# A nanobody against a PF14213 domain protein from Leptospira

Target, a PF14213 domain protein from Leptospira: MNNSVKITFENNFLSSRENGRLKRQEVEKLLNLGNSIEFDISNIRFIAGSYADELFGVLFIKLGGEFRNRISFKVQKKEESASVISTISEALDIRLNINSTNKNPVLSNFP

Starting nanobody, numbered sequentially along the chain: EVQLVESGGGLVQAGGSLRLSCVASGITIAGNWLAWYRQPPGNERDWVATIRVALLIYADSVKGRFTVSRDNAKNTLYLQMNSLEPEDTATYYCWDELHGIWGQGTLVTVSS

Structure prediction before any mutation:
Amino acid sequence: MNNSVKITFENNFLSSRENGRLKRQEVEKLLNLGNSIEFDISNIRFIAGSYADELFGVLFIKLGGEFRNRISFKVQKKEESASVISTISEALDIRLNINSTNKNPVLSNFP
Amino acid sequence: EVQLVESGGGLVQAGGSLRLSCVASGITIAGNWLAWYRQPPGNERDWVATIRVALLIYADSVKGRFTVSRDNAKNTLYLQMNSLEPEDTATYYCWDELHGIWGQGTLVTVSS
């Protein structure tokens, strides 16, 4: 088992695509060292879809099938994180549909 | 018509491992929200883990010891339980969130 690195979020409100991209770059450095990542999302009160897409959606595309092997999420209580979980799930679903319906997975030209 | 059937429970000593299975019929698990719950004797059902496509989410109490996986060809969801403790004693249930369907459960007893 590779080392598992726990990532927490300083800010309870996660917004903007640029901030999601910056966080993703931090995560990618850890993945490139061979780590697995556990995202502790217990403290997040709000996450914008654009942040979730840039952080988790883009990671999903880059990791492909390895995403489930290297990325997991942790919450304190499922009900308290339900909205955040839903937003993250939607970001991943969008990227999954892009892969299943378009051989060129480029977000900018979606129908 | 949608059915979930759990299996793999039994008696195991503390520190041991078990692998639970949940065989689904009437749905394809690959696209659904599925979860494991457990109900300790005399207590309410507690959420254990959720899987949806690539999303794996664990309760704090089991993270690091339990792993959810699936086999799409067998339409089966798994729960690998390691480093079992007496507090893990419970009936374990598979849950299909979309259809509101529970399995009948499989009993896990962890002795000290």
């Amino acid at each position: 088992m590779n080392n598992s690195v726990k990532i927490t979020f300083e800010n309870n409100f996660l917004s903007s695509r640029e901030n999601g991209r910056l966080k993703r770059q931090e995560v990618e450095k850890l993945l490139n060292l061979g780590n697995s990542i556990e995202f502790d999302i217990s403290n997040i009160r709000f996450i914008a879809g654009s942040y979730a897409d840039e952080l988790f959606g883009v990671l999903f595309i880059k990791l492909g099938g390895e995403f489930r092997n290297r990325i997991s999420f942790k919450v304190q209580k499922k009900e308290e994180s339900a909205s955040v979980i839903s937003t993250i799930s939607e970001a991943l679903d969008i990227r999954l549909n892009i892969n299943s319906t378009n051989k060129n997975p480029v977000l900018s030209n979606f129908p | 018509e949608v059915q979930l059937v759990e299996s793999g429970g039994g008696l195991v000593q503390a520190g041991g491992s078990l692998r639970l299975s949940c065989v689904a019929s009437g749905i394809t698990i690959a696209g659904n929200w599925l979860a494991w719950y457990r109900q300790p004797p005399g207590n309410e059902r507690d959420w254990v883990a959720t899987i949806r496509v690539a999303l794996l989410i664990y309760a704090d109490s089991v993270k690091g010891r339990f792993t959810v996986s699936r086999d799409n060809a067998k339409n089966t969801l798994y729960l690998q339980m390691n480093s079992l403790e007496p507090e893990d004693t419970a009936t374990y249930y598979c849950w299909d969130e979309l259809h509101g369907i529970w399995g009948q459960g499989t009993l896990v007893t962890v002795s000290s």

All structures and outcomes here come from computation, and none has been measured.

## CDR2 and the neighbouring CDR1

Within the binder, the I57Y replacement is predicted to decrease affinity greatly relative to the starting design, the initial baseline. Ile57 of CDR2 rests against the target's Phe73, Val75 and Ile85, a nonpolar patch where a strand meets a helix. With tyrosine, no reliable complex emerges, perhaps because the patch cannot accommodate an aromatic ring.

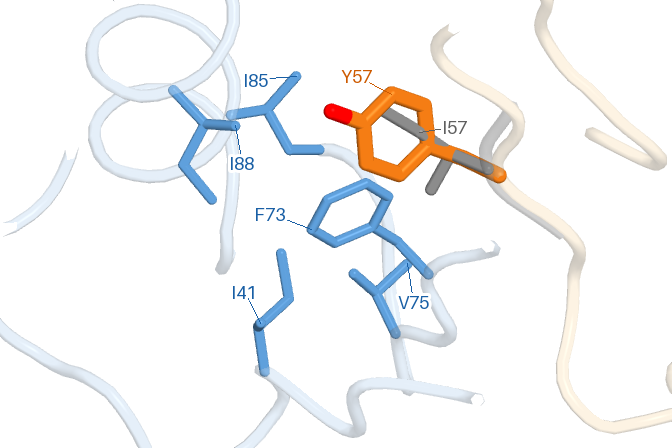
I57Y laid onto the baseline pose near target Phe73, Val75 and Ile85, with the old side chain gray, the new one orange and target residues blue. Throughout, dashed lines are the polar contacts of just the one model drawn; the discussion ignores those that don't recur across predictions.

Adding L34M and T50I to the binder should make binding tighter. Position 34 in CDR1 has no consistent target contact as either residue. In CDR2, Thr50 only grazes the target's Lys78, whereas the more hydrophobic Ile50 lies against its Phe110.

The pose shifts toward contact with the target's C-terminal end: binder Trp33 also meets Phe110, and framework Tyr37 rests on Pro111 and hydrogen-bonds to its backbone. Binder Ile57 loses target Phe73, but binder Arg70 also leaves the like-charged target Arg68. The gain cannot be assigned to either replacement alone, and both enter the baseline.

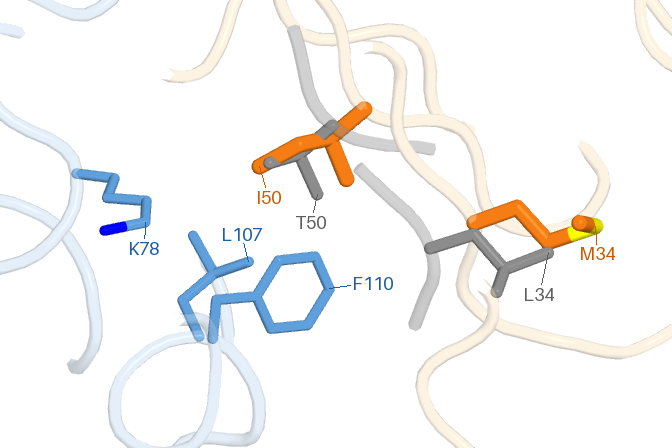
T50I and L34M, with target Lys78, Leu107 and Phe110.

Together, I50T, R52H and L56V likely disfavor complex formation strongly. In the baseline, these CDR2 positions supply Ile50's contact with target Phe110, Arg52's salt bridge to target Asp93, and Leu56's contact with target Arg68 and backbone hydrogen bond to target Phe73. The variant cannot be placed with confidence, so the share of each replacement is unknown.

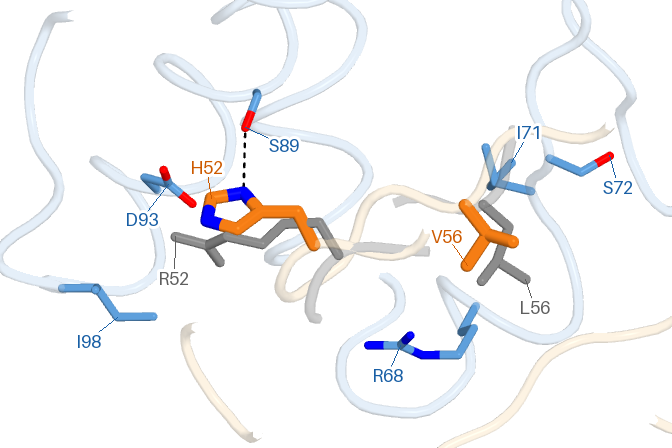
L56V and R52H, with target Arg68, Ser72, Ser89 and Asp93.

When I57F and Y58L are introduced into the baseline, predicted binding is greatly weakened. Binder Ile57 touches the target's Val75 and Ile85, while Tyr58 lies on its Ser72 and pairs backbone to backbone with Phe73 and Val75. No dependable pose remains. A ring at 57 again accompanies a large loss, though removing the Tyr58 ring may contribute.

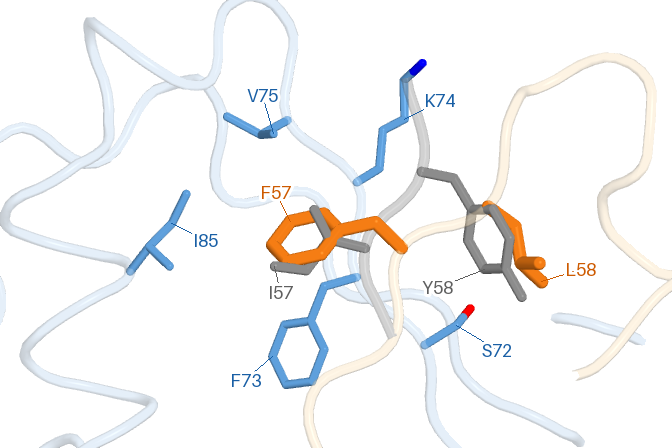
I57F and Y58L, with target Ser72, Phe73, Val75 and Ile85.

Predicted binding with R52H alone worsens. The salt bridge from binder Arg52 to target Asp93 becomes a hydrogen bond from His52. Histidine is shorter and usually neutral, so in this pose it probably makes a poorer partner for the carboxylate.

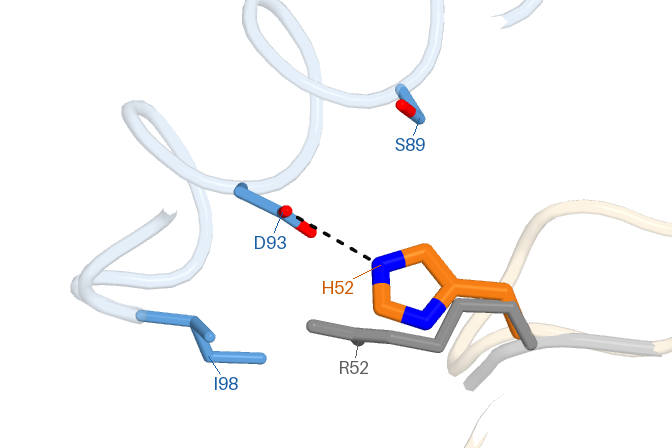
R52H, with target Ser89, Asp93 and Ile98.

Seemingly, the variant carrying I50L and L55Y has a far lower predicted affinity than the baseline. Binder Ile50 contacts target Phe110, and binder Leu55 nestles among the target's Phe73, Ser89 and Leu92. The variant finds no convincing pose. Tyrosine may crowd that largely nonpolar site, although the altered branching at 50 could also matter.

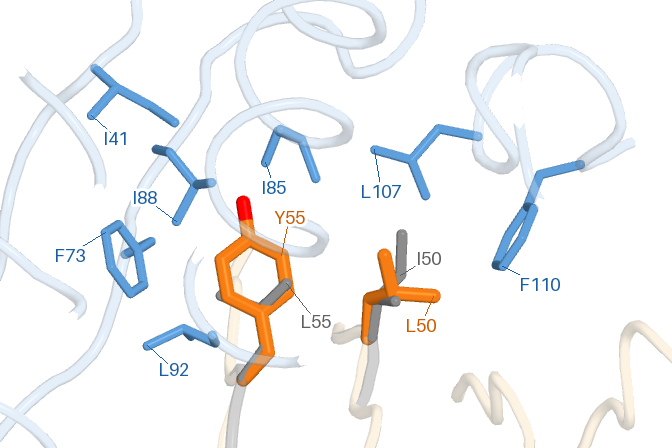
L55Y and I50L laid onto the baseline pose, with target Phe73, Ile88, Leu92 and Phe110.

## The strand edge

Within the binder, L56E and Y58P together sharply decrease predicted affinity. Both original residues form backbone hydrogen bonds along the target's strand edge, Leu56 with Phe73 and Tyr58 with Phe73 and Val75. Glutamate might seem a good partner for the nearby target Arg68, but the variant yields no trustworthy complex. Proline lacks an amide hydrogen and restricts the backbone, so disrupted pairing is a plausible, though unisolated, cause.

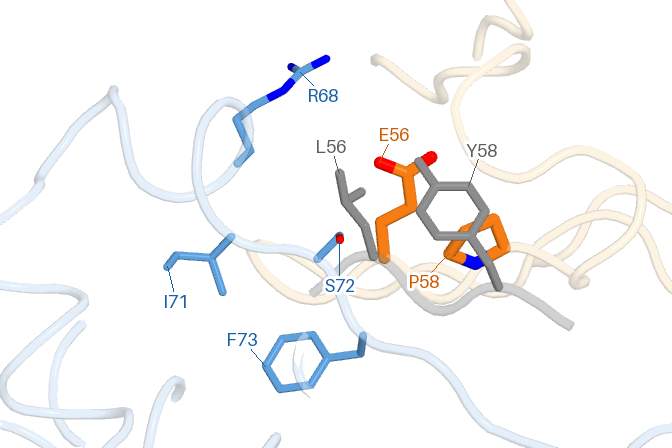
L56E and Y58P, with target Arg68, Ser72 and Phe73.

Adding L56T to the binder should leave binding about the same. Thr56 gives up leucine's contact with target Arg68 but keeps the backbone hydrogen bond to target Phe73. This suggests that the leucine side chain contributes little here. The baseline retains Leu56.

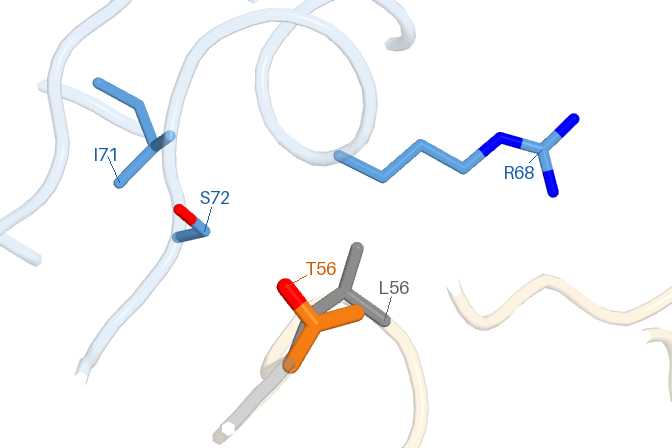
L56T, with target Arg68, Ile71 and Ser72.

## The helical face and the C-terminal end

The pair W33M and A54Q is likely to disfavor complex formation heavily. Binder Trp33 spans the target's Ile85, Ser89, Val106, Leu107 and Phe110, and binder Ala54 touches its Phe60 and Phe67. The variant has no well-defined pose. It both removes a broad ring and brings a polar amide to an aromatic patch, and either could be costly.

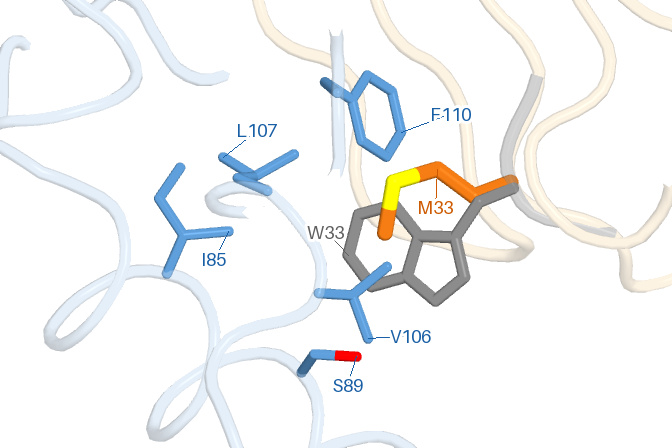
W33M laid onto the baseline pose, with target Ile85, Ser89, Leu107 and Phe110.

When W95F is introduced into the baseline, binding is expected to weaken markedly. Trp95 of CDR3 lies against the target's Phe110 and Pro111, and with phenylalanine the complex is no longer placed reliably. Aromatic character alone is apparently insufficient. The larger indole may be needed to cover these residues or to support the binder's own structure.

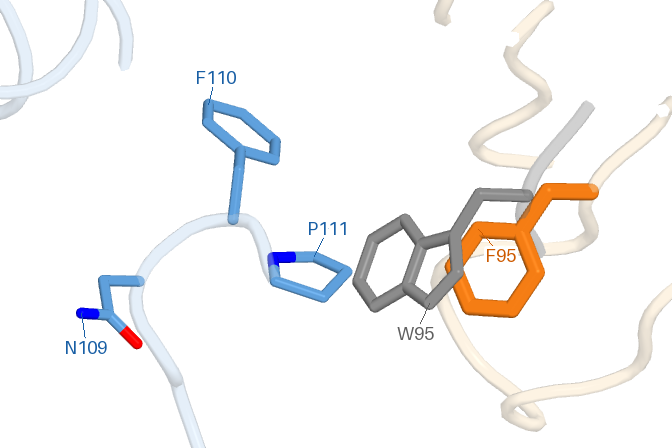
W95F, with target Asn109, Phe110 and Pro111.

Modelled binding with L56Y, W95M and E97A worsens greatly. Binder Tyr56 keeps leucine's contacts with target Arg68 and Phe73, and Ala97 in CDR3 touches target Phe110 as glutamate does. Met95 also reaches Phe110 but loses Pro111. That loss agrees with a preference for tryptophan at 95, yet so modest a change in contacts does not fully explain the drop.

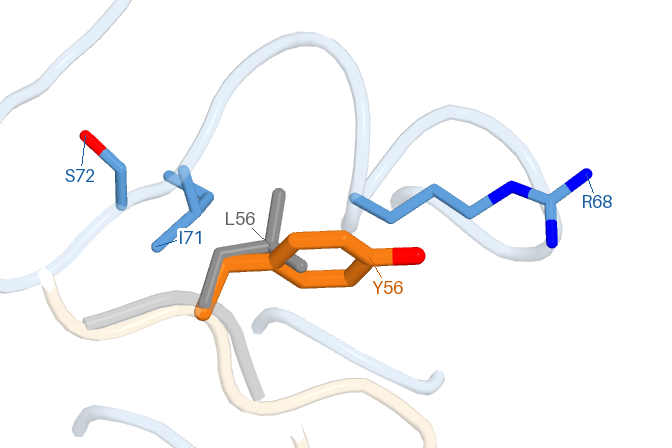
L56Y, with target Arg68, Ile71 and Ser72.

## The tip of CDR2 and the adjoining helices

The L55F variant's computed affinity appears far lower than the baseline's. Binder Leu55 fits among target Phe73, Ser89 and Leu92, whereas phenylalanine gives no credible pose. With no hydroxyl and no accompanying replacement involved, the likely problem is the size and flat shape of the ring, which would also fit the L55Y variant.

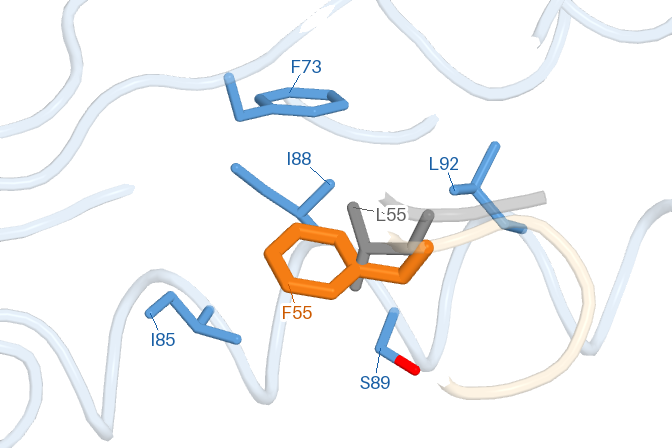
L55F, with target Phe73, Ile88, Ser89 and Leu92.

Within the binder, A54V is predicted to increase affinity greatly. Val54 preserves alanine's contacts with the target's Phe60 and Phe67 and extends to its Leu96. The added methyl groups probably fill spare room in this hydrophobic patch without crowding it. Val54 joins the baseline.

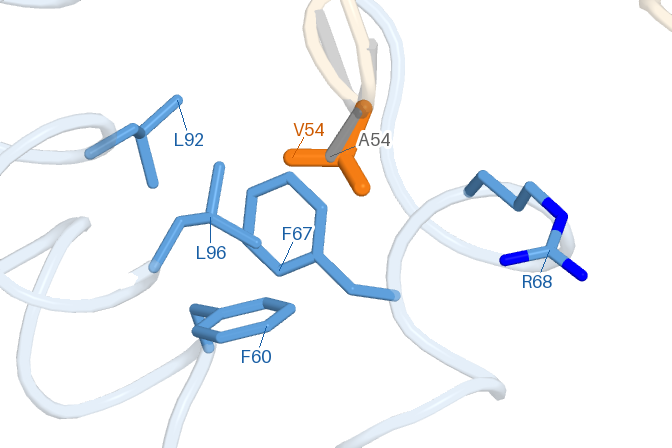
A54V, with target Phe60, Phe67, Leu92 and Leu96.

Adding W33Q, R52H and V53G to the binder should tighten binding. The pose shifts, and the broad nonpolar contact of binder Trp33 gives way to a more polar arrangement. Gln33 hydrogen-bonds to the target's Lys78, Ser86 and Ala82 backbone, while lying against Lys78, Ala82 and Ile85. Binder His52 trades arginine's salt bridge with target Asp93 for contact with Ser86 and Ser89, hydrogen-bonding to the former and, through its own backbone, to the latter. Binder Gly53 gives up valine's contacts with target Leu96 and Ile98 and only brushes Ser89 and Asp93.

Elsewhere, binder Tyr37 and Ile50 release the target's C-terminal end. Binder Ala35 and Tyr37 now flank target Lys78, and Trp47 hydrogen-bonds to the backbone of target Gln76. R52H is unfavorable alone in the earlier pose, so its value plausibly depends on finding the serines in this one. No single replacement can take the credit, and all three enter the baseline.

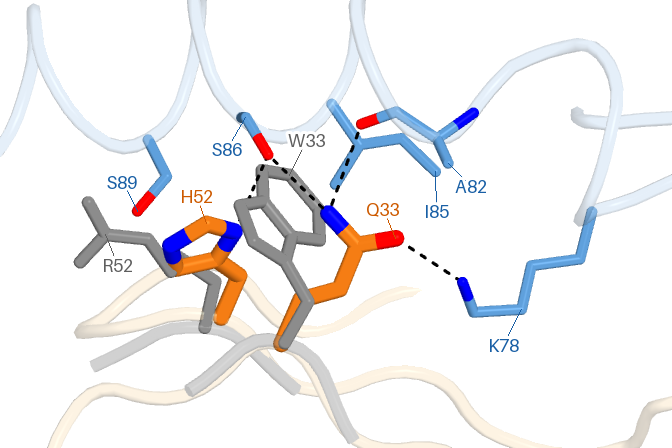
W33Q and R52H, with the old binder laid onto the new pose beside target Lys78, Ala82, Ile85, Ser86 and Ser89.

In combination, V54F, I57F and E97I likely disfavor complex formation severely. In the current pose, binder Val54 contacts target Phe60 and Leu92, with a hydrogen bond from its backbone to Arg68. Binder Ile57 covers target Phe73, Val75 and Ile85, and binder Glu97 forms a salt bridge with target Lys78. No secure pose survives. Crowding by either ring or loss of the charge pair could be responsible.

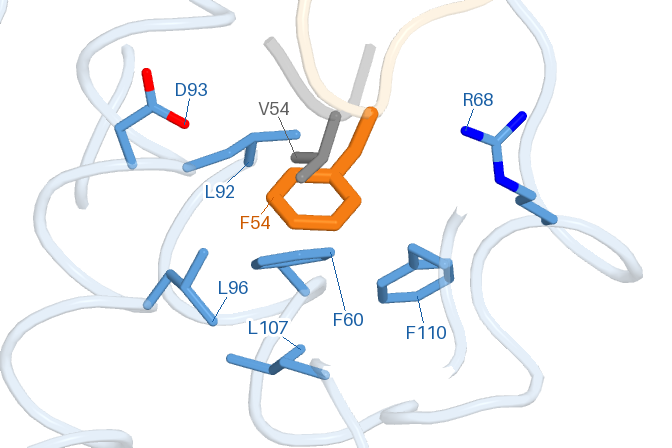
V54F, with target Phe60, Arg68, Leu92 and Leu96.

When A35H, G53R and E97R are introduced into the baseline, predicted binding is much weakened. Binder Arg53 gains a salt bridge with target Asp93, contact with Leu96 and hydrogen bonds with Arg68 and Asn97, and binder Val54 picks up target Phe67 and Leu96. His35 in CDR1 touches target Lys78, as alanine does.

However, binder Arg97 loses the salt bridge to Lys78 and merely skims target Ser86. Binder Gln33 loses Lys78 and the Ala82 backbone, although Tyr37 gains a hydrogen bond to the lysine. Disruption around Lys78 may outweigh the new contacts along CDR2, but the three effects cannot be separated.

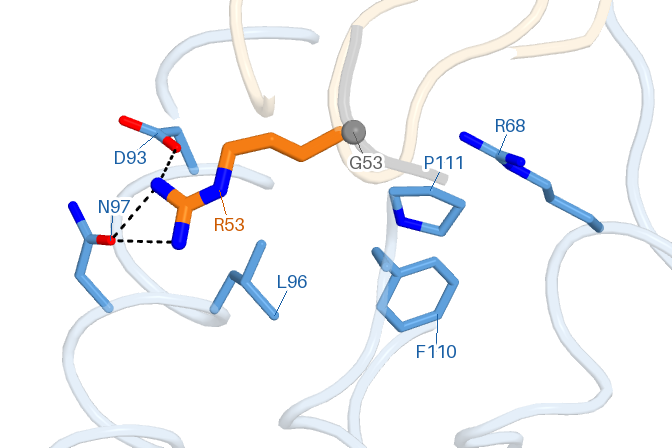
G53R, with the old binder laid onto the new pose beside target Arg68, Asp93, Leu96 and Asn97.

## The interface as a whole

The best design carries W33Q, L34M, T50I, R52H, V53G and A54V. Its interface is modelled with confidence, and it is predicted to bind far better than the starting nanobody.

Its sequence: EVQLVESGGGLVQAGGSLRLSCVASGITIAGNQMAWYRQPPGNERDWVAIIHGVLLIYADSVKGRFTVSRDNAKNTLYLQMNSLEPEDTATYYCWDELHGIWGQGTLVTVSS

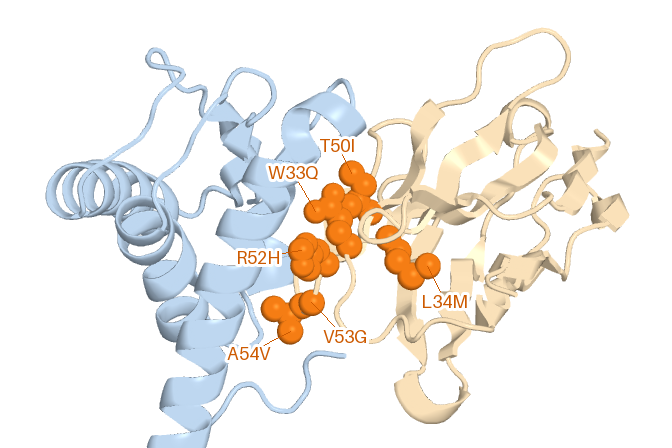
The whole final complex, with the target pale blue, the binder pale orange and side chains that differ from the start as orange spheres.

The predictions favor compact aliphatic side chains in CDR2: Val54 against target Phe60 and Leu92, Leu55 among target Phe73, Ile88, Ser89 and Leu92, and Ile57 over target Phe73, Val75 and Ile85. Valine at 54 is the clearest individual gain. Every variant with an aromatic ring at one of these positions fares much worse, though only those at 55 and 57 are tested alone.

On the target's polar helical surface, the predictions favor Gln33 and His52 as hydrogen-bonding partners for Ser86 and its neighbours, adopted together with Gly53. Target Lys78 is surrounded by binder Gln33, Ala35, Tyr37, Trp47 and Ile50, with Glu97 supplying the opposite charge. In the framework, Asp60 and Lys63 form salt bridges with target Lys74 and Glu38, respectively.

Evidence from the earlier pose suggests that binder position 56 tolerates threonine, while Trp95 and Tyr58 are best retained and proline kept away from the strand edge. The predictions also caution against giving up the acid at 97 in the final pose, and against assuming that new contacts elsewhere will repay a disturbance around target Lys78.